A binder for this site on the crab (Eubrachyura) mitogen-activated protein kinase HOG1A faced mixed chemistry. Acidic side chains, histidines and a lysine share the surface with phenylalanines, a leucine and a methionine, many of them on loops. Covering greasy groups is usually rewarding, but burying a charged one strips away water that the binder must replace with a suitable partner.

The target sequence: MANENKDKVGEGAFGLVLRTVYEEYDAMVKVPRLGDFFASHFLHEAQVLRYLDGAGGAPRLLHLGPPEDPRIFMTSAGSTTLQHLLDEEALDEQGVVQTVLSVALRVQEVHAKGVVHNDLKADNVMVSAACDQSGLHQVNLIDFGLSTFTREVERPQFELHESYGDCSVMFEEGDPANDVVDLGSMLKEALDEVCFLGSEEALGGALATLMEAMMRESASDRPDIGEVILSLQFLVGRGKS

The starting design, a 71-residue minibinder: MKKVRVLIRMPASSGRESAEDAFKEFLEFVKKKLGGSPVEITSIASSYSNGRYRFAFDAELTEEQLEKLKR

Predicted structure:
Amino acid sequence: MANENKDKVGEGAFGLVLRTVYEEYDAMVKVPRLGDFFASHFLHEAQVLRYLDGAGGAPRLLHLGPPEDPRIFMTSAGSTTLQHLLDEEALDEQGVVQTVLSVALRVQEVHAKGVVHNDLKADNVMVSAACDQSGLHQVNLIDFGLSTFTREVERPQFELHESYGDCSVMFEEGDPANDVVDLGSMLKEALDEVCFLGSEEALGGALATLMEAMMRESASDRPDIGEVILSLQFLVGRGKS
Amino acid sequence: MKKVRVLIRMPASSGRESAEDAFKEFLEFVKKKLGGSPVEITSIASSYSNGRYRFAFDAELTEEQLEKLKR
Repeated sequence: MANENKDKVGEGAFGLVLRTVYEEYDAMVKVPRLGDFFASHFLHEAQVLRYLDGAGGAPRLLHLGPPEDPRIFMTSAGSTTLQHLLDEEALDEQGVVQTVLSVALRVQEVHAKGVVHNDLKADNVMVSAACDQSGLHQVNLIDFGLSTFTREVERPQFELHESYGDCSVMFEEGDPANDVVDLGSMLKEALDEVCFLGSEEALGGALATLMEAMMRESASDRPDIGEVILSLQFLVGRGKS
Repeated sequence: MKKVRVLIRMPASSGRESAEDAFKEFLEFVKKKLGGSPVEITSIASSYSNGRYRFAFDAELTEEQLEKLKR
């Protein structure tokens, strides 16, 4: 029996994510959408979550159900999405840049383990209910259903449930530049939702140049995640002055 | 020949008009890349973001076929 809409956190490519309780602790569960589901996609996401082991702030895998009911139980990643926070106009320009820097750092954690998220958007970033000392929310990445591995990684095949038998071997190689273009789009869309608040064009121009570079059509022309982080750190420093 | 999971990102174009149009474009893209060779595609999932549709699917492909899909 599906949970009520008030428990819904989001909807991914192949499943619905709901708030739940697992062994007396707050958790999340991804369940198949009504009608069609494919156990192979749930197995893949569960393998990735297990492999990441919290990198990127990703939910930790708690349990994967059998192939005929492949629900994924996982740790809670936050209170709400970044998209919801943006819709409530809770961030000014500097807050957006600082938050996207936090997201970029989480992406770097994921890339460091040879994983490419492949579906970065504000709906897939969970944020904490409270700000830290600097006024920033903690951010965590969710929804690894479309994620891939780079060629340097021996793909994990944890035995998550015996009824899956021999797992499908995934051979697609991920390109981290896919996450860079998604991050650039996230930054642009977030800034389009806020007005510049007292800022001169200097910050806006440098920000526009960075976003343009991140969204270049050719993946090889994009900055890597490390270069993105350095640029955002520089911009955050200038904005604070 | 192995069973593989493939992710294809469609070009940014008229894919925003409807999911049905995007799916038809996806099928034509795969057909073109594989030179018209019949391939059973199963377990199709999609996501839309950044002005592009993305399709994840399972198929039994030769290494040559997989390389053609990657270009």

All structures and binding outcomes here were computed from models of the complex, not measured. Each round edited the working design, meaning the best one up to that point.

## Round 1: Positions 7, 9 and 54

Leu7Ser+Arg9Asp+Arg54Ile changed two binder strands. On the first, Leu7 lay against target Asn118 and made a backbone hydrogen bond to target Glu172, while Arg9 rested on target Asn178. On the third, Arg54 bonded to the target's Asn118 backbone and formed a salt bridge with its Asp182.

The predicted change in binding was a large decrease. No reliable pose emerged, but trading two positive charges for a negative one plausibly suited this acidic patch poorly.

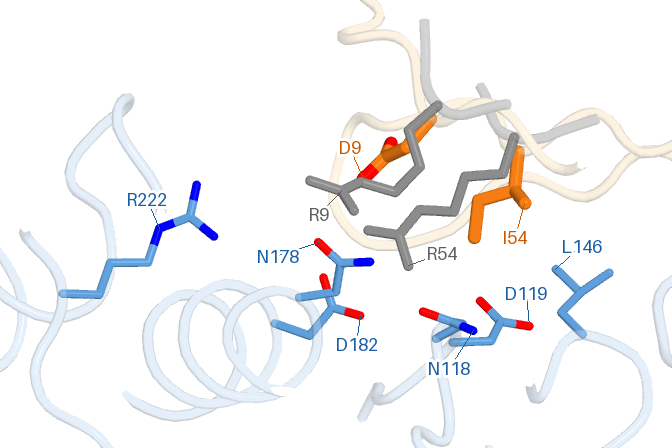
Arg54Ile and Arg9Asp are laid onto the earlier pose near target Asn118, Asn178 and Asp182, with old side chains gray, new ones orange and target residues blue. Only one of the repeated predictions is pictured each time, with dashes for its possible hydrogen bonds; the discussion ignores those that don't recur across predictions.

## Round 2: Positions 7, 52 and 54

Leu7Gly+Arg52Trp+Arg54Glu revisited two of those positions and replaced Arg52, which paired with target Glu217.

According to the prediction, this variant bound worse than the working design. Its placement was uncertain, though Glu54 may have been repelled by the target's aspartates.

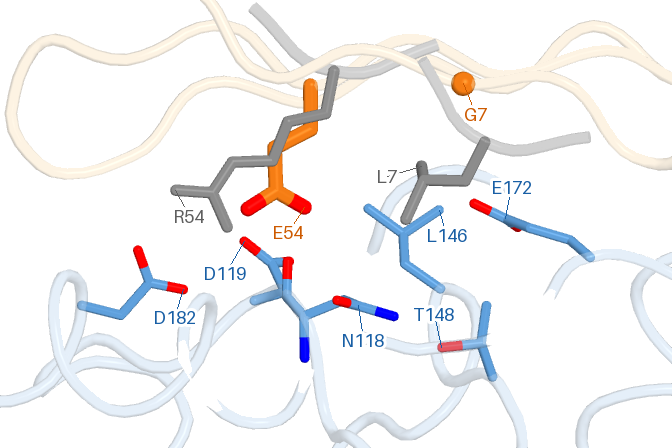
Leu7Gly and Arg54Glu are overlaid on the earlier pose beside target Asn118, Asp119, Glu172 and Asp182.

## Round 3: Three larger side chains

Arg9Trp+Ala45Gln+Asp58Glu altered all three strands. Arg9 had touched target Asn178, Ala45 sat against target Ala13 and His41, and Asp58 hydrogen-bonded to target Ser40.

The combination was predicted to reduce affinity sharply. With no dependable pose to inspect, crowding around the small second-strand alanine was only one possible cause.

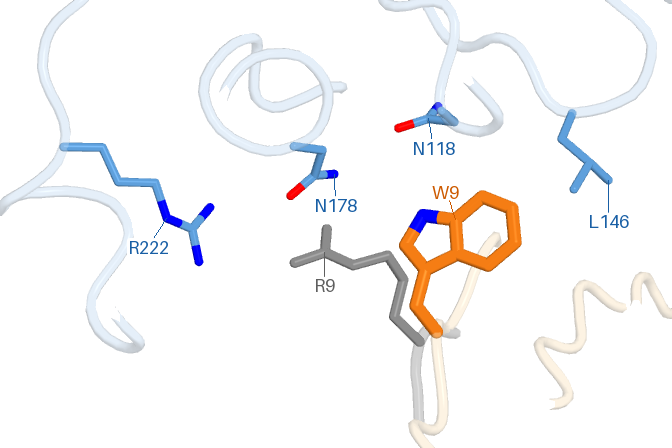
Arg9Trp is placed on the earlier pose near target Asn118, Asn178 and Arg222.

## Round 4: Two strands and a loop

Arg9Lys+Ala45Gln+Asn50Asp returned to Arg9 and Ala45 and also changed loop residue Asn50, a hydrogen-bond partner of target Ser185.

With these edits in place, binding was expected to fall far below that of the working design. The model again offered no trustworthy contacts. Gln45 was a repeat suspect, but both of its rounds also removed Arg9.

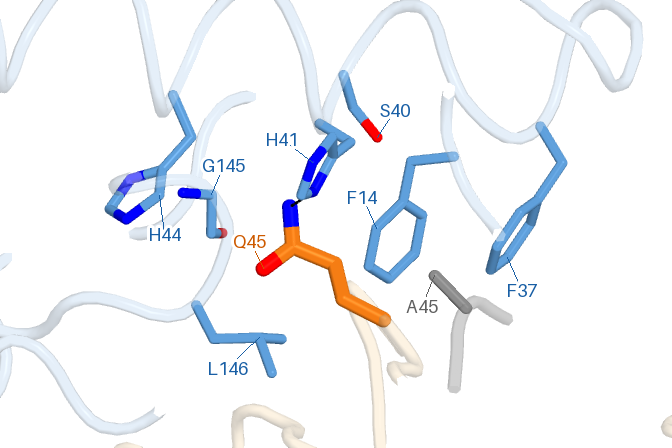
Ala45Gln is shown among target Phe14, His41, Gly145 and Leu146.

## Round 5: Along the first strand

Lys3Asn+Arg9Lys replaced Lys3, which grazed target Ser168 and Val169, and kept a positive charge beside target Asn178.

The computed effect was a large loss of binding, with no settled pose. Charge alone may not be enough at position 9, since lysine lacks arginine's broad hydrogen-bonding head, although Asn3 could also have been responsible.

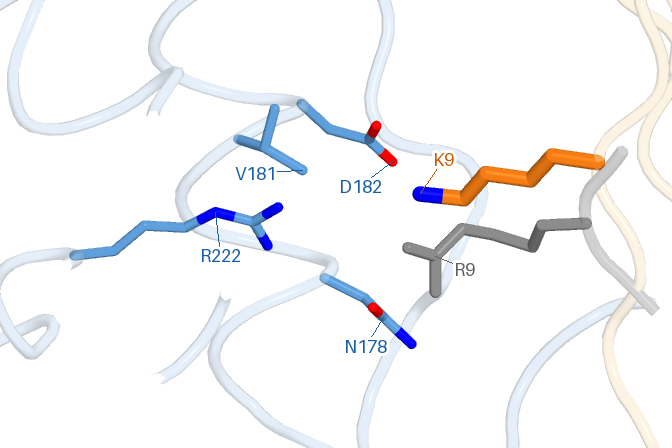
Arg9Lys appears with target Asn178, Val181, Asp182 and Arg222.

## Round 6: Two aromatic rings

Leu7Tyr+Ile44Phe replaced the leucine beside target Asn118 and a second-strand isoleucine that only brushed target Phe38 and His41.

The prediction had this variant binding better, and it became the working design. Tyr7 hydrogen-bonded to the target's Asn118 backbone and lay against its Asn118 and Asn178. Phe44 met target Phe14 and Phe38 and made a backbone hydrogen bond to target His41. Either ring could have helped, one suiting polar neighbors and the other aromatic ones, even though binder Arg5 and Arg9 lost some packing.

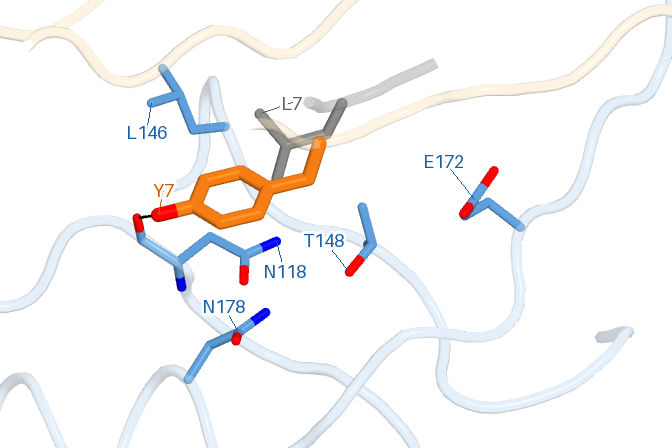
Leu7Tyr is shown beside target Asn118, Glu172 and Asn178.

## Round 7: Polar replacements

Val6Asn+Tyr7Asp+Tyr48Glu changed Val6, which had no lasting target contact, Tyr7 at target Asn118, and Tyr48, which skimmed target Lys121.

The set was modeled as strongly affinity-reducing and could not be placed reliably. Losing the Tyr7 ring and bringing two more acids to an acidic site were both plausible costs.

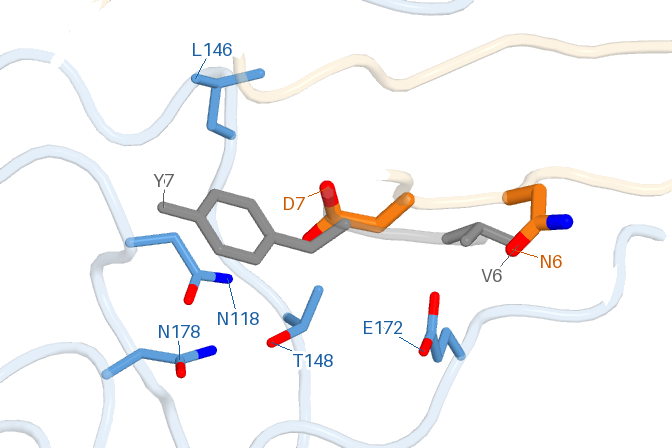
Tyr7Asp and Val6Asn appear with target Asn118, Glu172 and Asn178.

## Round 8: Positions 3, 23 and 41

In Lys3Gln+Phe23Leu+Ile41Leu, Lys3 had lightly touched the target loop from Ser168 to Phe171. Phe23 on the binder's first helix and Ile41 in a binder loop had no regular target partners.

Once these edits were made, binding was expected to decrease. Gln3 gained a backbone-to-backbone hydrogen bond with target Met170 and both leucines stayed out of contact, so the interface did not explain the loss.

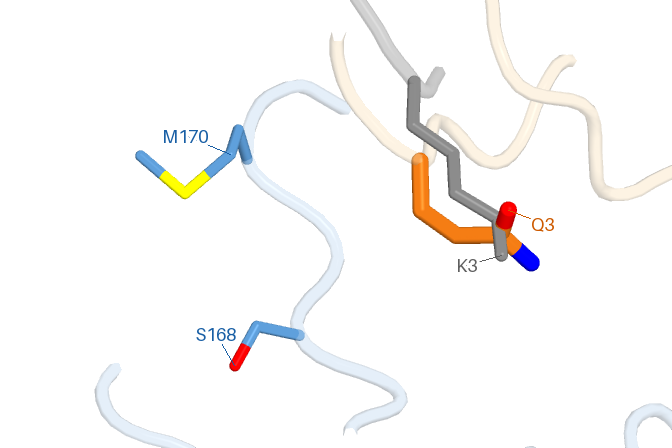
Lys3Gln is shown next to target Ser168 and Met170.

## Round 9: Positions 2, 5 and 41

Lys2Arg+Arg5His+Ile41Val replaced two residues without steady contacts, plus Arg5, which hydrogen-bonded to target His44 and leaned on target Thr148.

The predicted change was a steep drop in binding. The binder shifted, with Arg2 pairing with target Asp166 and His5 meeting target His41, His44, Val169 and Met170. These new contacts did not account for the drop, though arginine's reach may have helped hold the earlier arrangement.

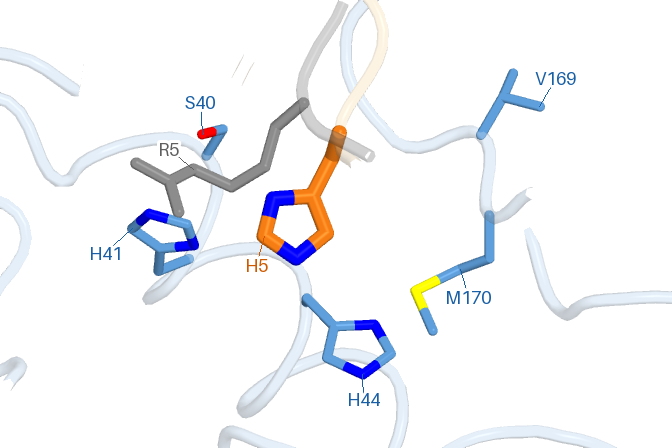
Arg5His is shown near target His41, His44 and Met170, with the old binder laid onto the new pose.

## Round 10: Two conservative swaps

Ile41Val+Arg54Lys changed the noncontacting Ile41 along with Arg54, which now bridged target Asp119 and Asp182 and bonded to the target's Asn118 backbone.

According to the model, the variant bound worse than the working design. Lys54 kept both salt bridges but lost the backbone bond, suggesting that arginine's extra hydrogen-bond donors mattered. Val41 still made no contact, but an indirect effect remained possible.

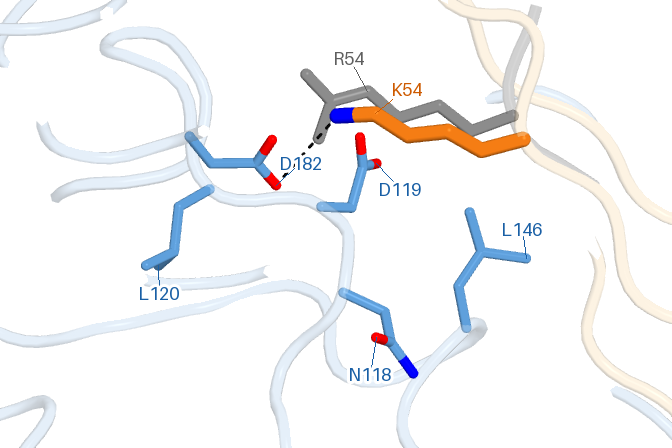
Arg54Lys appears with target Asn118, Asp119 and Asp182.

## Round 11: Positions 3, 41 and 54

Lys3Trp+Ile41Thr+Arg54Met changed the same pair, along with the lysine that grazed the target loop around Met170.

These edits were predicted to weaken affinity greatly. Met54 only brushed target Asn118, Asp119 and Leu146, Trp3 scarcely reached target Cys167, and Thr41 stayed clear. A neutral methionine cannot form the two salt bridges, which probably contributed.

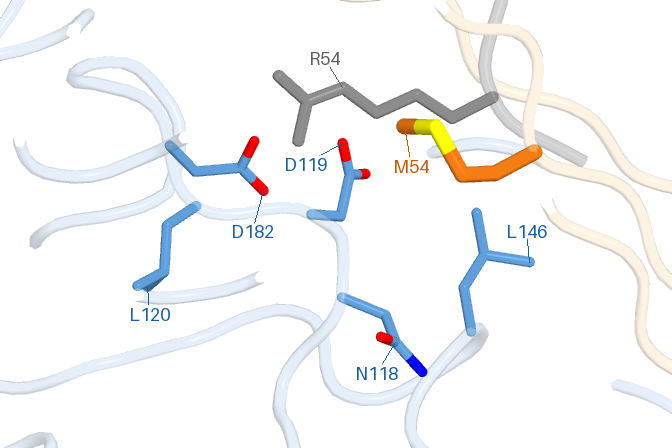
Arg54Met is shown among target Asn118, Asp119, Leu146 and Asp182.

## Round 12: Branching and a charge reversal

Ala45Val+Ser47Thr+Lys70Asp altered Ala45, then lightly touching target Phe14, Gly145 and Leu146, and Ser47, hydrogen-bonded to target Asp119 and Lys121. Lys70 on the binder's second helix had no stable partner.

With all three included, binding was expected to decline steeply. No clear pose resulted, but branched side chains may have crowded the second strand against the target, consistent with the earlier Gln45 variants.

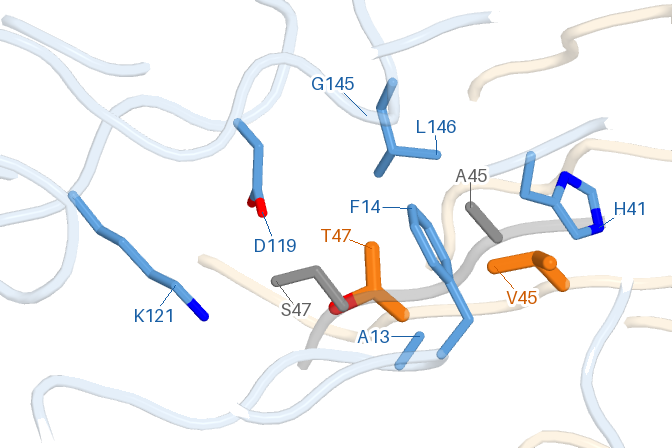
Ser47Thr and Ala45Val appear with target Phe14, His41, Asp119 and Lys121.

## Round 13: Positions 3, 54 and 66

Lys3Asn+Arg54Tyr+Leu66Met replaced the lightly engaged Lys3, the aspartate-bridging Arg54, and second-helix Leu66, which had no consistent target contact.

The computed change was a large decrease in binding. The pose was unresolved, though tyrosine's inability to balance the target's two aspartates offered a likely reason.

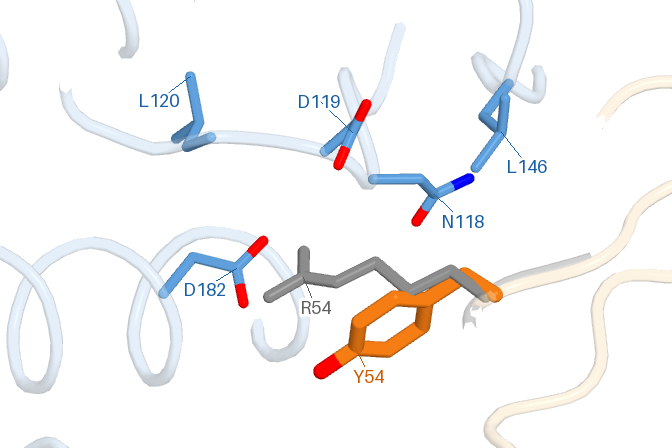
Arg54Tyr is laid onto the earlier pose beside target Asn118, Asp119 and Asp182.

## Round 14: One edit per strand

Val4Trp+Ser43Gly+Arg52Val changed Val4, which grazed target Phe171, and Ser43, which skimmed target Phe38, Ser40 and His41. Arg52 by now had no steady partner.

This variant was predicted to bind better than the working design and replaced it. Trp4 settled against target Met170 and Phe171, while Gly43 made only glancing contact and Val52 none that lasted. Binder Lys2 also reached target Met170, and Arg5 gained contacts with target Ser40 and His41. Covering the greasy loop with a broad ring was an appealing explanation, though Trp4 was never tested alone.

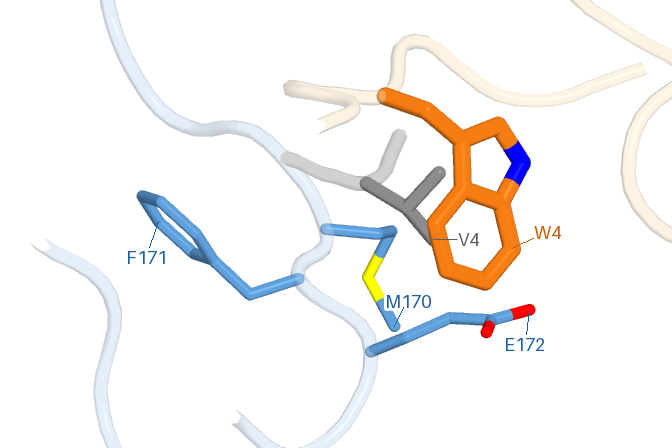
Val4Trp is shown with target Met170, Phe171 and Glu172.

## Round 15: Two first-strand arginines

Arg5Tyr+Arg9Gly removed Arg5, whose side chain touched target Ser40, His41, His44, Val169 and Phe171, and Arg9, now resting on target Asn178 and paired with target Asp182.

The pair was modeled as heavily affinity-reducing. Tyr5 kept similar neighbors, but Gly9 had only a backbone bond to target Glu172. The pose shifted, and binder Lys2 and Lys3 lost their contacts with target Met170. That movement and the missing salt bridge may both have hurt.

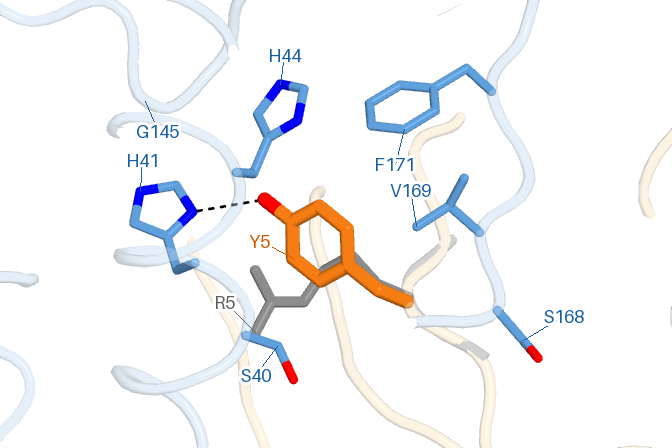
Arg5Tyr appears near target His41, His44, Val169 and Phe171, with the old binder laid onto the new pose.

## Round 16: Positions 19, 46 and 56

Ala19Tyr+Ser46Trp+Ala56Leu enlarged three small residues. First-helix Ala19 had no persistent contact, second-strand Ser46 brushed target Ala13, and third-strand Ala56 just reached target His41 and Leu146.

Once these edits were in, binding was expected to increase, and all three were kept. Leu56 nestled against target His41 and Leu146, with a backbone hydrogen bond to the histidine. Tyr19 met target Asp36, while Trp46 made only light contact. Better filling of the interface probably outweighed the lost hydrogen bonds to target Ser40, but no single edit could be credited.

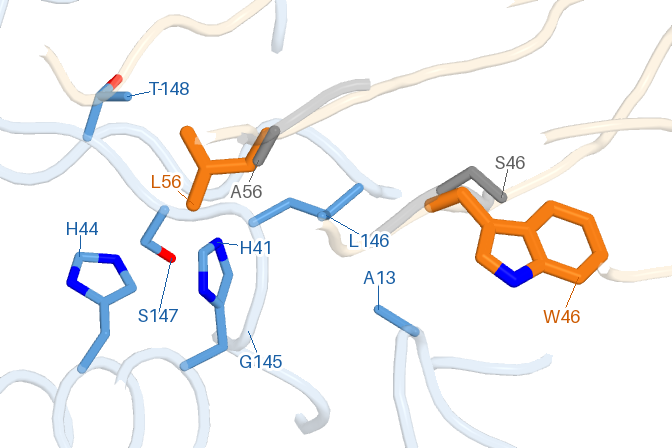
Ala56Leu and Ser46Trp are shown with target Ala13, His41 and Leu146.

## What this target wants

The best design carried Leu7Tyr+Ile44Phe, Val4Trp+Ser43Gly+Arg52Val and Ala19Tyr+Ser46Trp+Ala56Leu. It was predicted to bind far better than the start, with a confidently modeled interface.

The final sequence: MKKWRVYIRMPASSGRESYEDAFKEFLEFVKKKLGGSPVEITGFAWSYSNGVYRFLFDAELTEEQLEKLKR

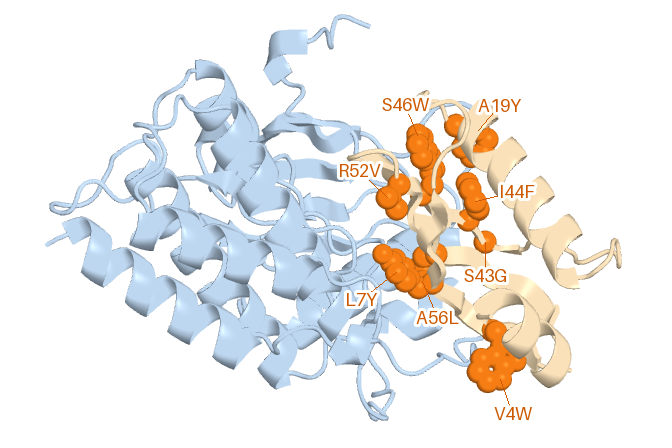
The final complex has the target in pale blue and the binder in pale orange, with side chains that differ from the start as orange spheres.

The predictions favored a polar center: binder Arg54 between target Asp119 and Asp182, Arg9 also reaching that Asp182, Ser47 bonding to target Asp119 and Lys121, and Tyr7 bonding to the target's Asn118 backbone. They also favored keeping binder Arg5 at target His44, with the backbones of binder Lys3 and Arg5 bonded to target Met170.

Around that center, they favored aromatic or greasy side chains where contact had been light or absent: Trp4 on target Met170 and Phe171, Phe44 on target Phe38, Leu56 on target His41 and Leu146, and Tyr19 by target Asp36.

Because edits came in groups, each position's role remained an inference. Still, the predictions argued against replacing binder Arg5, Arg9 or Arg54 (even with lysine at the latter two), enlarging binder Ala45 or Ser47, or pointing new acids at the target's acidic patch.